# Tuning a minibinder against a STAS domain protein

The target was a STAS domain-containing protein from Actinomycetes, possibly a single domain of a longer chain.

Target sequence: MSHSSSPQSQSQSQHQPVVRPEDVLPEGIDSTAINGLTVRKGSVAAFVANALRLDDLTEGTPEHADVVTQMRELAPVLRTIGLLDVFLPRSPAVERILAEAA

The site combined a hydrophobic patch, formed mostly by helices, with a neighbouring strand and an exposed loop. An 83-residue minibinder approached it with two helices and a loop of its own.

Starting binder: MSEEERERYRRRLRRFIERLRAVARAILARRGEESGADSDEAIVAFVIDTAEAALNSDAFPVPDEFRAIAEDYLERYRRAHAQ

Structure prediction before any mutation:
Amino acid sequence: MSHSSSPQSQSQSQHQPVVRPEDVLPEGIDSTAINGLTVRKGSVAAFVANALRLDDLTEGTPEHADVVTQMRELAPVLRTIGLLDVFLPRSPAVERILAEAA
Amino acid sequence: MSEEERERYRRRLRRFIERLRAVARAILARRGEESGADSDEAIVAFVIDTAEAALNSDAFPVPDEFRAIAEDYLERYRRAHAQ
Repeated sequence: MSHSSSPQSQSQSQHQPVVRPEDVLPEGIDSTAINGLTVRKGSVAAFVANALRLDDLTEGTPEHADVVTQMRELAPVLRTIGLLDVFLPRSPAVERILAEAA
Repeated sequence: MSEEERERYRRRLRRFIERLRAVARAILARRGEESGADSDEAIVAFVIDTAEAALNSDAFPVPDEFRAIAEDYLERYRRAHAQ
């Protein structure tokens, strides 16, 4: 029993030192609540990725519905920062999603 | 496109950037961090990362004439805060 304690903490200490590009900036700045919504650093990037994916998916499929649901969860954050004051939505679908929870 | 339209777009960009800065400050404040040089770097990084995520993708296209304005604004912003 002497060394049955979790001894693998050191060889896998690589996990915690691995710094991804999104972990570099800004240190510690990752979320806040605005009007009851948690704003995360990656919210715009996540919405962007889903919006581009949406164009490749067929309306009416479960995959398309899942992407729309995820976009709807992120939409309040994008509205709060005023993204559409500067940028245009790619499609009427993206525009509608951003407008629905207003 | 008229110069008046360009000026209106620049004003919208400025307000957007100011809003992004306010979000970044709110995040820092909730973590108990104060304003300072390291905090300013974090704010600038948040602003640049967020605006570039939208600008560099096709998910939120910008008309060509406005894109040049947005790119110039962000480059000037980055340069002004690199000190």

Every structure and binding effect here was computed, and none was measured. Each step mutated the incumbent, meaning the best design up to that point, and was judged against it.

## Helix 1 and the binder loop

The first step, L13I, was classified as affinity-reducing in the prediction. Binder Leu13, in helix 1, had rested against target Val86, and the variant could not be placed reliably. Isoleucine branches closer to the backbone and may have fitted the helix or that contact less well.

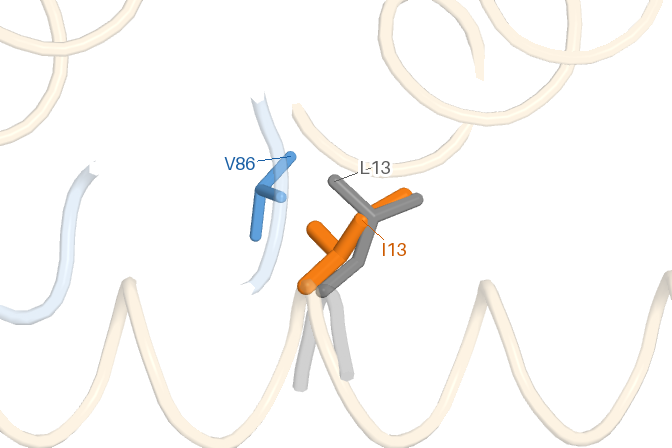
L13I beside target Val86, with the old side chain in gray, the new one in orange and the target in blue. In every panel, a dashed line is a polar contact in that particular model; some don't hold up in repeat predictions, and the text doesn't count them.

For R19Y + F60M, the predicted verdict was strongly unfavorable. Binder Arg19 in helix 1 had touched target Ile81 and formed a salt bridge with Asp85, while Phe60 in the binder loop had filled the hydrophobic patch. No trustworthy complex emerged, and this step alone could not separate the two mutations.

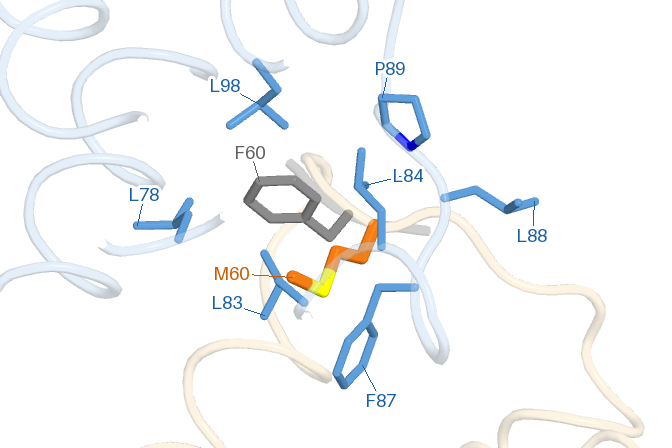
F60M laid onto the earlier design's pose, near target Leu78, Leu83, Phe87 and Leu98.

F60M alone gave an equivalent predicted binder. Methionine lost the ring's contacts with target Phe47, Val48 and Leu78, among others, but kept Leu83, Phe87, Pro89 and Leu98 and added Leu88. A flexible hydrophobe apparently sufficed, which pointed to R19Y, alone or in combination, as the previous step's problem. The starting design stayed the incumbent.

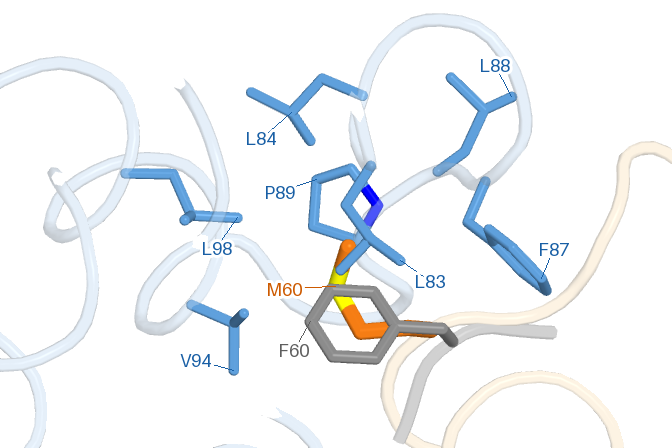
F60M among target Leu83, Phe87, Leu88, Pro89 and Leu98.

## The strand and the edges of the patch

With A26R + P61D, the computed binding call was greatly improved. In helix 1, binder Ala26 had only grazed target Thr32, whereas arginine lay along Thr32 and Ile34 and hydrogen-bonded to the Ala33 backbone. In the binder loop, Asp61 kept proline's backbone hydrogen bond with target Leu88 and added a salt bridge to Arg90. Either new polar contact could have driven the gain, and both mutations were carried forward.

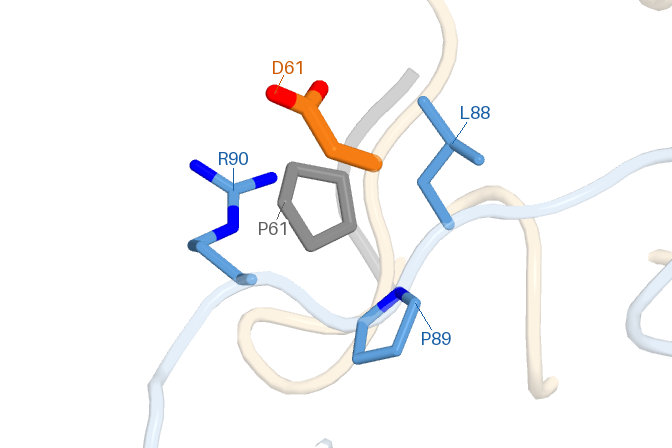
P61D beside target Leu88, Pro89 and Arg90.

R12K + I27L, both in helix 1, was predicted to bind more poorly than the new incumbent. Binder Arg12 had hydrogen-bonded to the backbone of target Asp85, but lysine scarcely reached it. Leu27 kept isoleucine's contacts with target Asp30, Ser31 and Thr32 and added Lys41. The weaker grip at position 12 was a plausible cause, though it was not isolated.

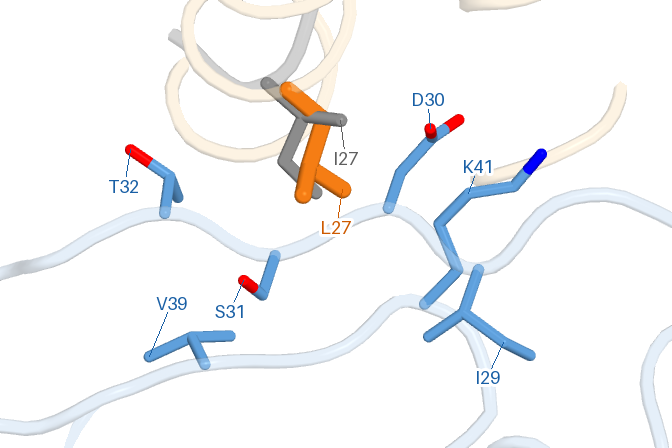
I27L near target Asp30, Ser31, Thr32 and Lys41.

A59V was classed as affinity-enhancing by the calculation and was kept. Ala59 in the binder loop had touched target Val48, and valine extended that to Ala51, Leu52 and Val94 while preserving the backbone hydrogen bond with Arg90. The extra methyl groups probably filled spare hydrophobic space.

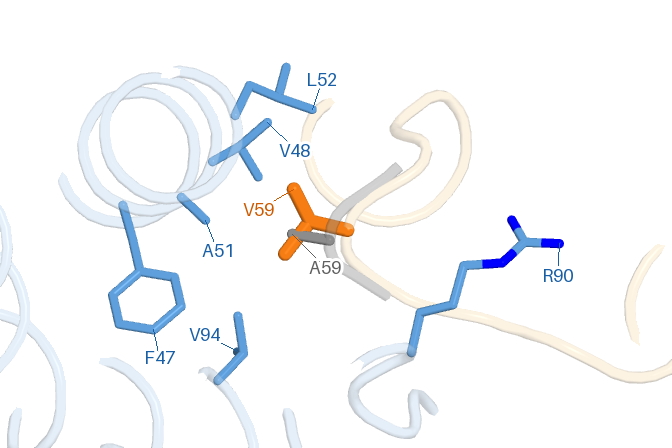
A59V among target Val48, Ala51, Leu52, Arg90 and Val94.

The predicted verdict on R19M + A53T was favorable, and this variant became the incumbent. Binder Met19 gave up the salt bridge to target Asp85 and the contact with Gly82, but stayed against Ile81. In helix 2, Thr53 touched target Ala45 and Val48, where alanine had touched Val44 and Ala45. Neither mutation could claim the gain alone, but the salt bridge was evidently dispensable here.

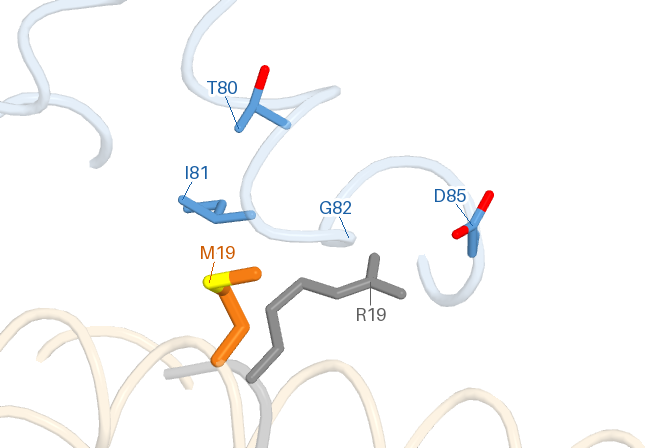
R19M near target Ile81, Gly82 and Asp85.

Relative to that incumbent, R12N + I17V in helix 1 gave an equivalent modelled binder and was not adopted. Binder Asn12 preserved arginine's hydrogen bond to the target Asp85 backbone, while position 17 had no lasting target contact with either side chain. Position 12 therefore seemed not to need a positive charge.

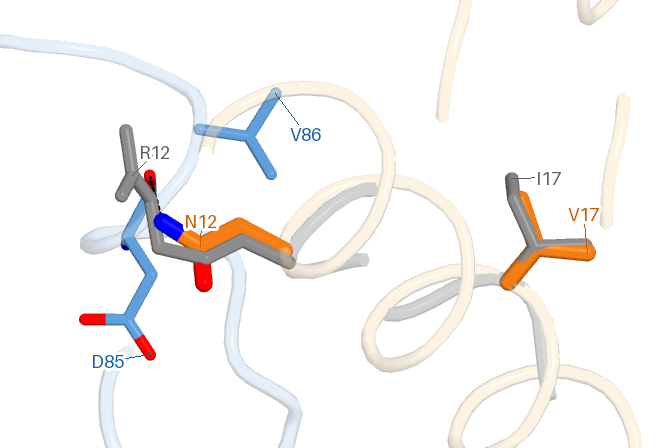
R12N + I17V, shown with target Asp85 and Val86.

## The hydrophobic centre and its polar border

For A54W + V59W, the computed call was greatly weakened binding. Binder Ala54 in helix 2 had sat against target Leu83 and Phe87, and Val59 against Val48, Ala51 and Leu52. The variant had no dependable bound structure, perhaps because these snug spaces could not take both indole rings.

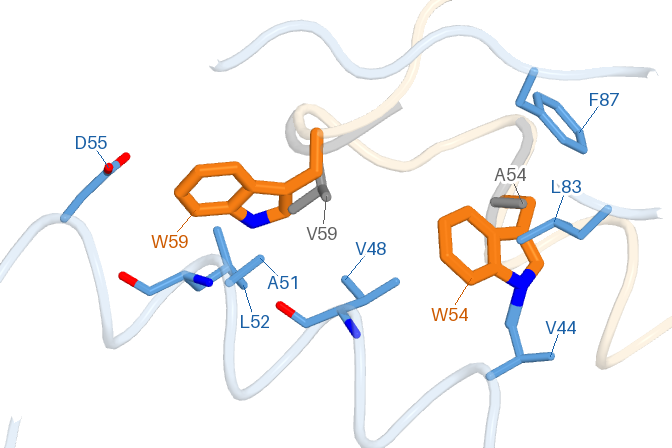
A54W + V59W near target Val48, Ala51, Leu52, Leu83 and Phe87.

F16L + F60Y came out on par with the incumbent in the prediction. In helix 1, binder Leu16 kept target Ile81, Leu83, Val86 and Phe87, losing only Gly82. Binder Tyr60 retained target Leu83, Phe87 and the backbone hydrogen bond to Arg90, but traded Phe47, Val48 and Leu78 for Leu88. Enough hydrophobic cover apparently remained, and the incumbent stood.

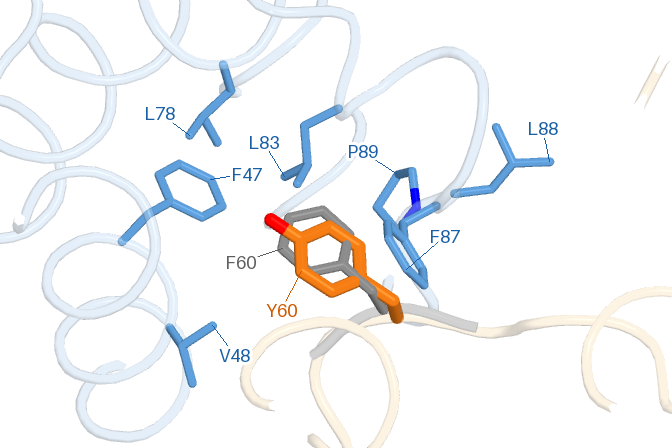
F60Y among target Phe47, Val48, Leu78, Leu83, Phe87 and Leu88.

R31Q + R78A was classified as affinity-reducing in the model. In helix 1, binder Gln31 still touched target Ile29 but lost arginine's hydrogen bond to its backbone, and the bond from binder Arg30 to target Ser31 went too. Those losses may have outweighed removing a positive charge near target Lys41. Binder position 78, in helix 3, stayed out of regular contact, although an indirect effect remained possible.

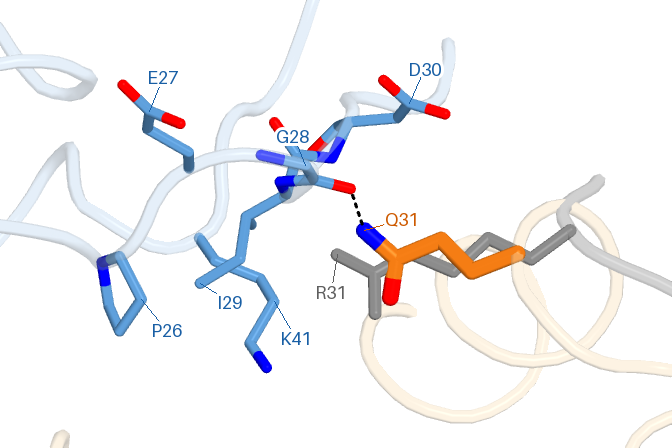
R31Q near target Gly28, Ile29, Asp30 and Lys41.

L13D + F16E drew a strongly unfavorable predicted verdict. Binder Leu13 and Phe16 had together covered target Val86, with Phe16 also spanning Ile81 to Leu83 and Phe87. No reliable pose was found for the variant. Burying carboxylates against a nonpolar surface is costly, and nearby target Asp85 may have added repulsion.

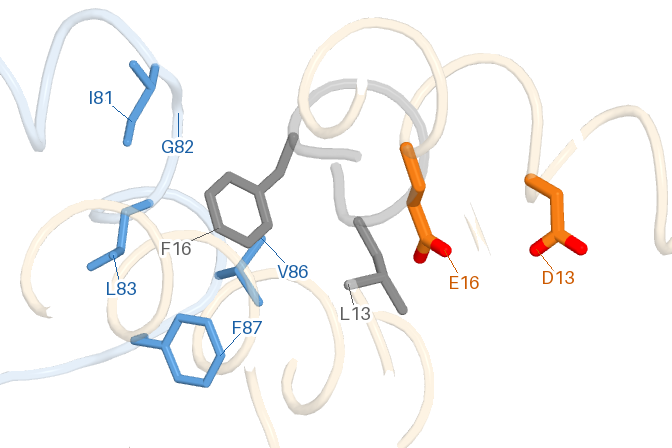
L13D + F16E laid onto the earlier design's pose, near target Ile81, Leu83, Val86 and Phe87.

F16L + D61V made an equivalent binder by prediction and was set aside. Binder Leu16 held target Ile81, Leu83 and Val86 but let go of Gly82 and Phe87. Binder Val61 lost the salt bridge to target Arg90, yet kept the backbone hydrogen bond with Leu88 and leaned against both residues. That packing may have compensated, or the salt bridge may have contributed little.

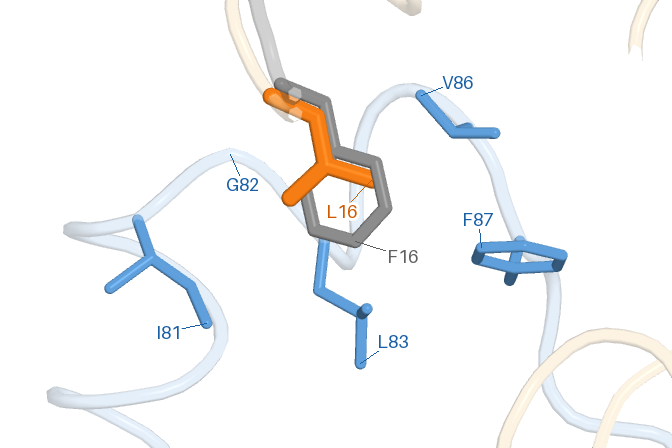
F16L among target Ile81, Gly82, Leu83, Val86 and Phe87.

## Helix 2 and the neighbouring aromatics

With F46Y + T50Y in helix 2, predicted binding was greatly weakened. Binder Tyr46 touched target Lys41 as phenylalanine had. Where binder Thr50 had met only target Val44, tyrosine also reached Lys41 and Ile81 and hydrogen-bonded to the backbones of Arg40 and Lys41. However, binder Ile27 lost target Lys41 and binder Arg30 lost its bond to target Ser31, so the added bulk may have displaced helix 1.

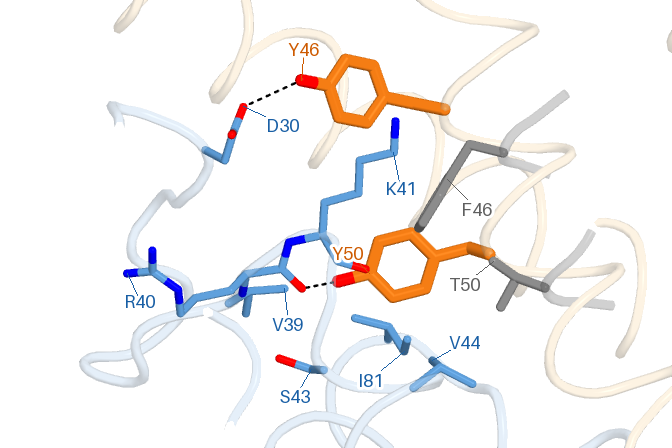
F46Y + T50Y near target Arg40, Lys41, Val44 and Ile81.

A54F + R67H was expected to bind far more poorly than the incumbent. Binder Phe54 added target Val44, Leu78 and Ile81 to alanine's contacts, while binder Phe60 lost target Leu78. In helix 3, His67 removed a positive charge from beside target Arg90 and made no persistent contact. Crowding at position 54 seemed the likelier cause, consistent with the tryptophan variant, though neither step isolated it.

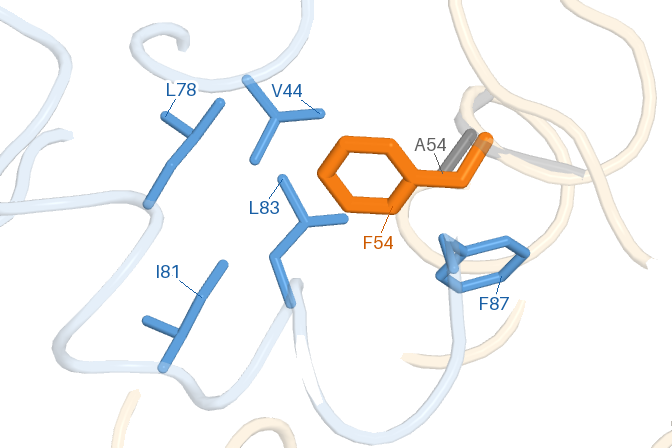
A54F among target Val44, Leu78, Ile81, Leu83 and Phe87.

The computed classification of F46M + F60Y was strongly affinity-reducing. Binder Met46 still touched target Lys41, and binder Tyr60 kept phenylalanine's contacts except target Leu78. Elsewhere, binder Thr53 shifted from target Val48 to Val44, and binder Pro63 lost target Leu88. These modest changes did not explain so large a drop. Since F60Y had been tolerated alongside F16L, suspicion fell on F46M or the pairing.

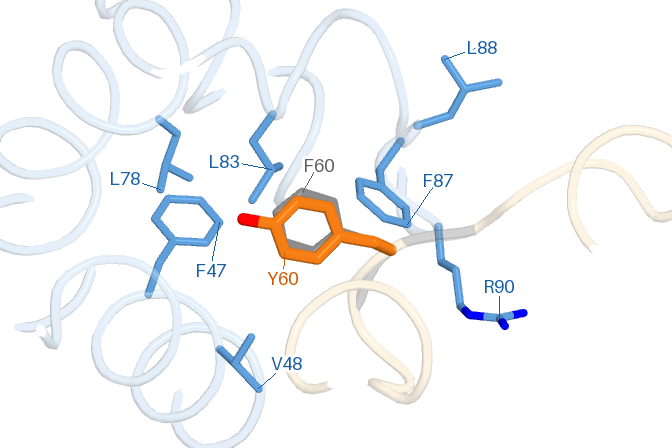
F60Y near target Phe47, Val48, Leu78, Leu83, Phe87 and Arg90.

For F16L alone, the predicted verdict was neutral. Binder Leu16 again kept target Ile81, Leu83 and Val86 while losing Gly82 and Phe87. Binder Leu13 also lost target Val86, and binder Arg12 its hydrogen bond to target Asp85, so neither contact was indispensable. As in the earlier pairings, a smaller hydrophobe appeared sufficient, and the incumbent stayed.

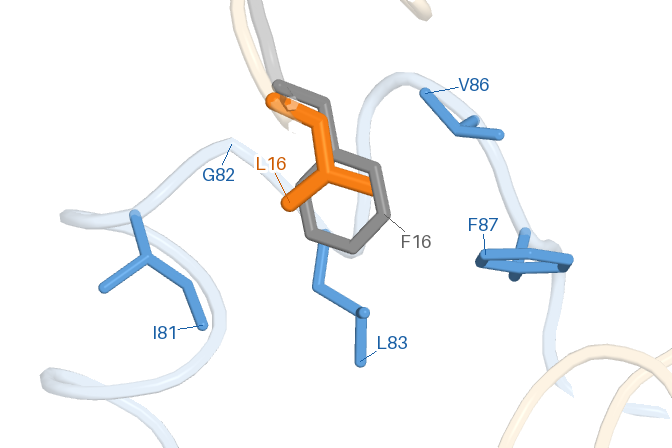
F16L beside target Ile81, Leu83, Val86 and Phe87.

## What this target wants

The best design carried R19M + A26R + A53T + A59V + P61D. It was predicted to bind far better than the start, with a confidently modelled interface.

Final binder: MSEEERERYRRRLRRFIEMLRAVARRILARRGEESGADSDEAIVAFVIDTAETALNSDVFDVPDEFRAIAEDYLERYRRAHAQ

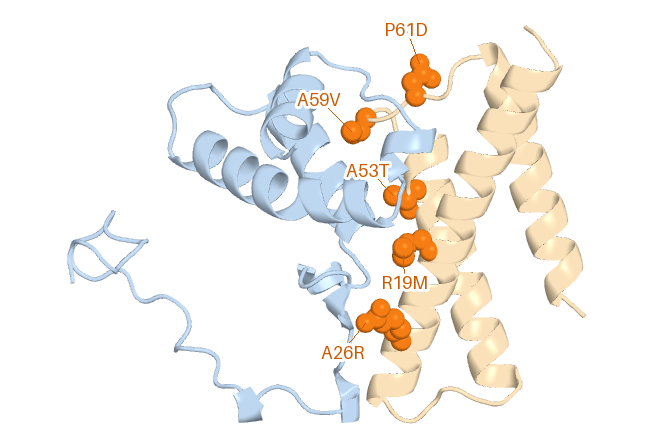
The final complex, with the target in pale blue, the binder in pale orange and side chains changed from the start as orange spheres.

The predictions favored a hydrophobic core, with binder positions 16 and 60 covering the patch around target Leu83 and Phe87. Phenylalanine or leucine served at 16, and phenylalanine or methionine at 60, where tyrosine gave mixed results. Valine at 59 was the only individually demonstrated gain. Leucine was preferred to isoleucine at 13, and Met19 and Thr53 helped as a pair.

At the binder's edges, they favored Arg26 against the target strand together with Asp61 beside target Arg90, although valine also served at 61. Arginine or asparagine suited position 12, and Arg31 looked worth keeping, as did the loop's backbone hydrogen bonds to target Leu88 and Arg90.

They disfavored variants with acids at binder positions 13 and 16, large aromatics at 19, 50 or 54, tryptophan at 59, or a replacement for Phe46, though all of that evidence came from paired mutations. Extra contacts from bulky side chains did not by themselves improve predicted binding.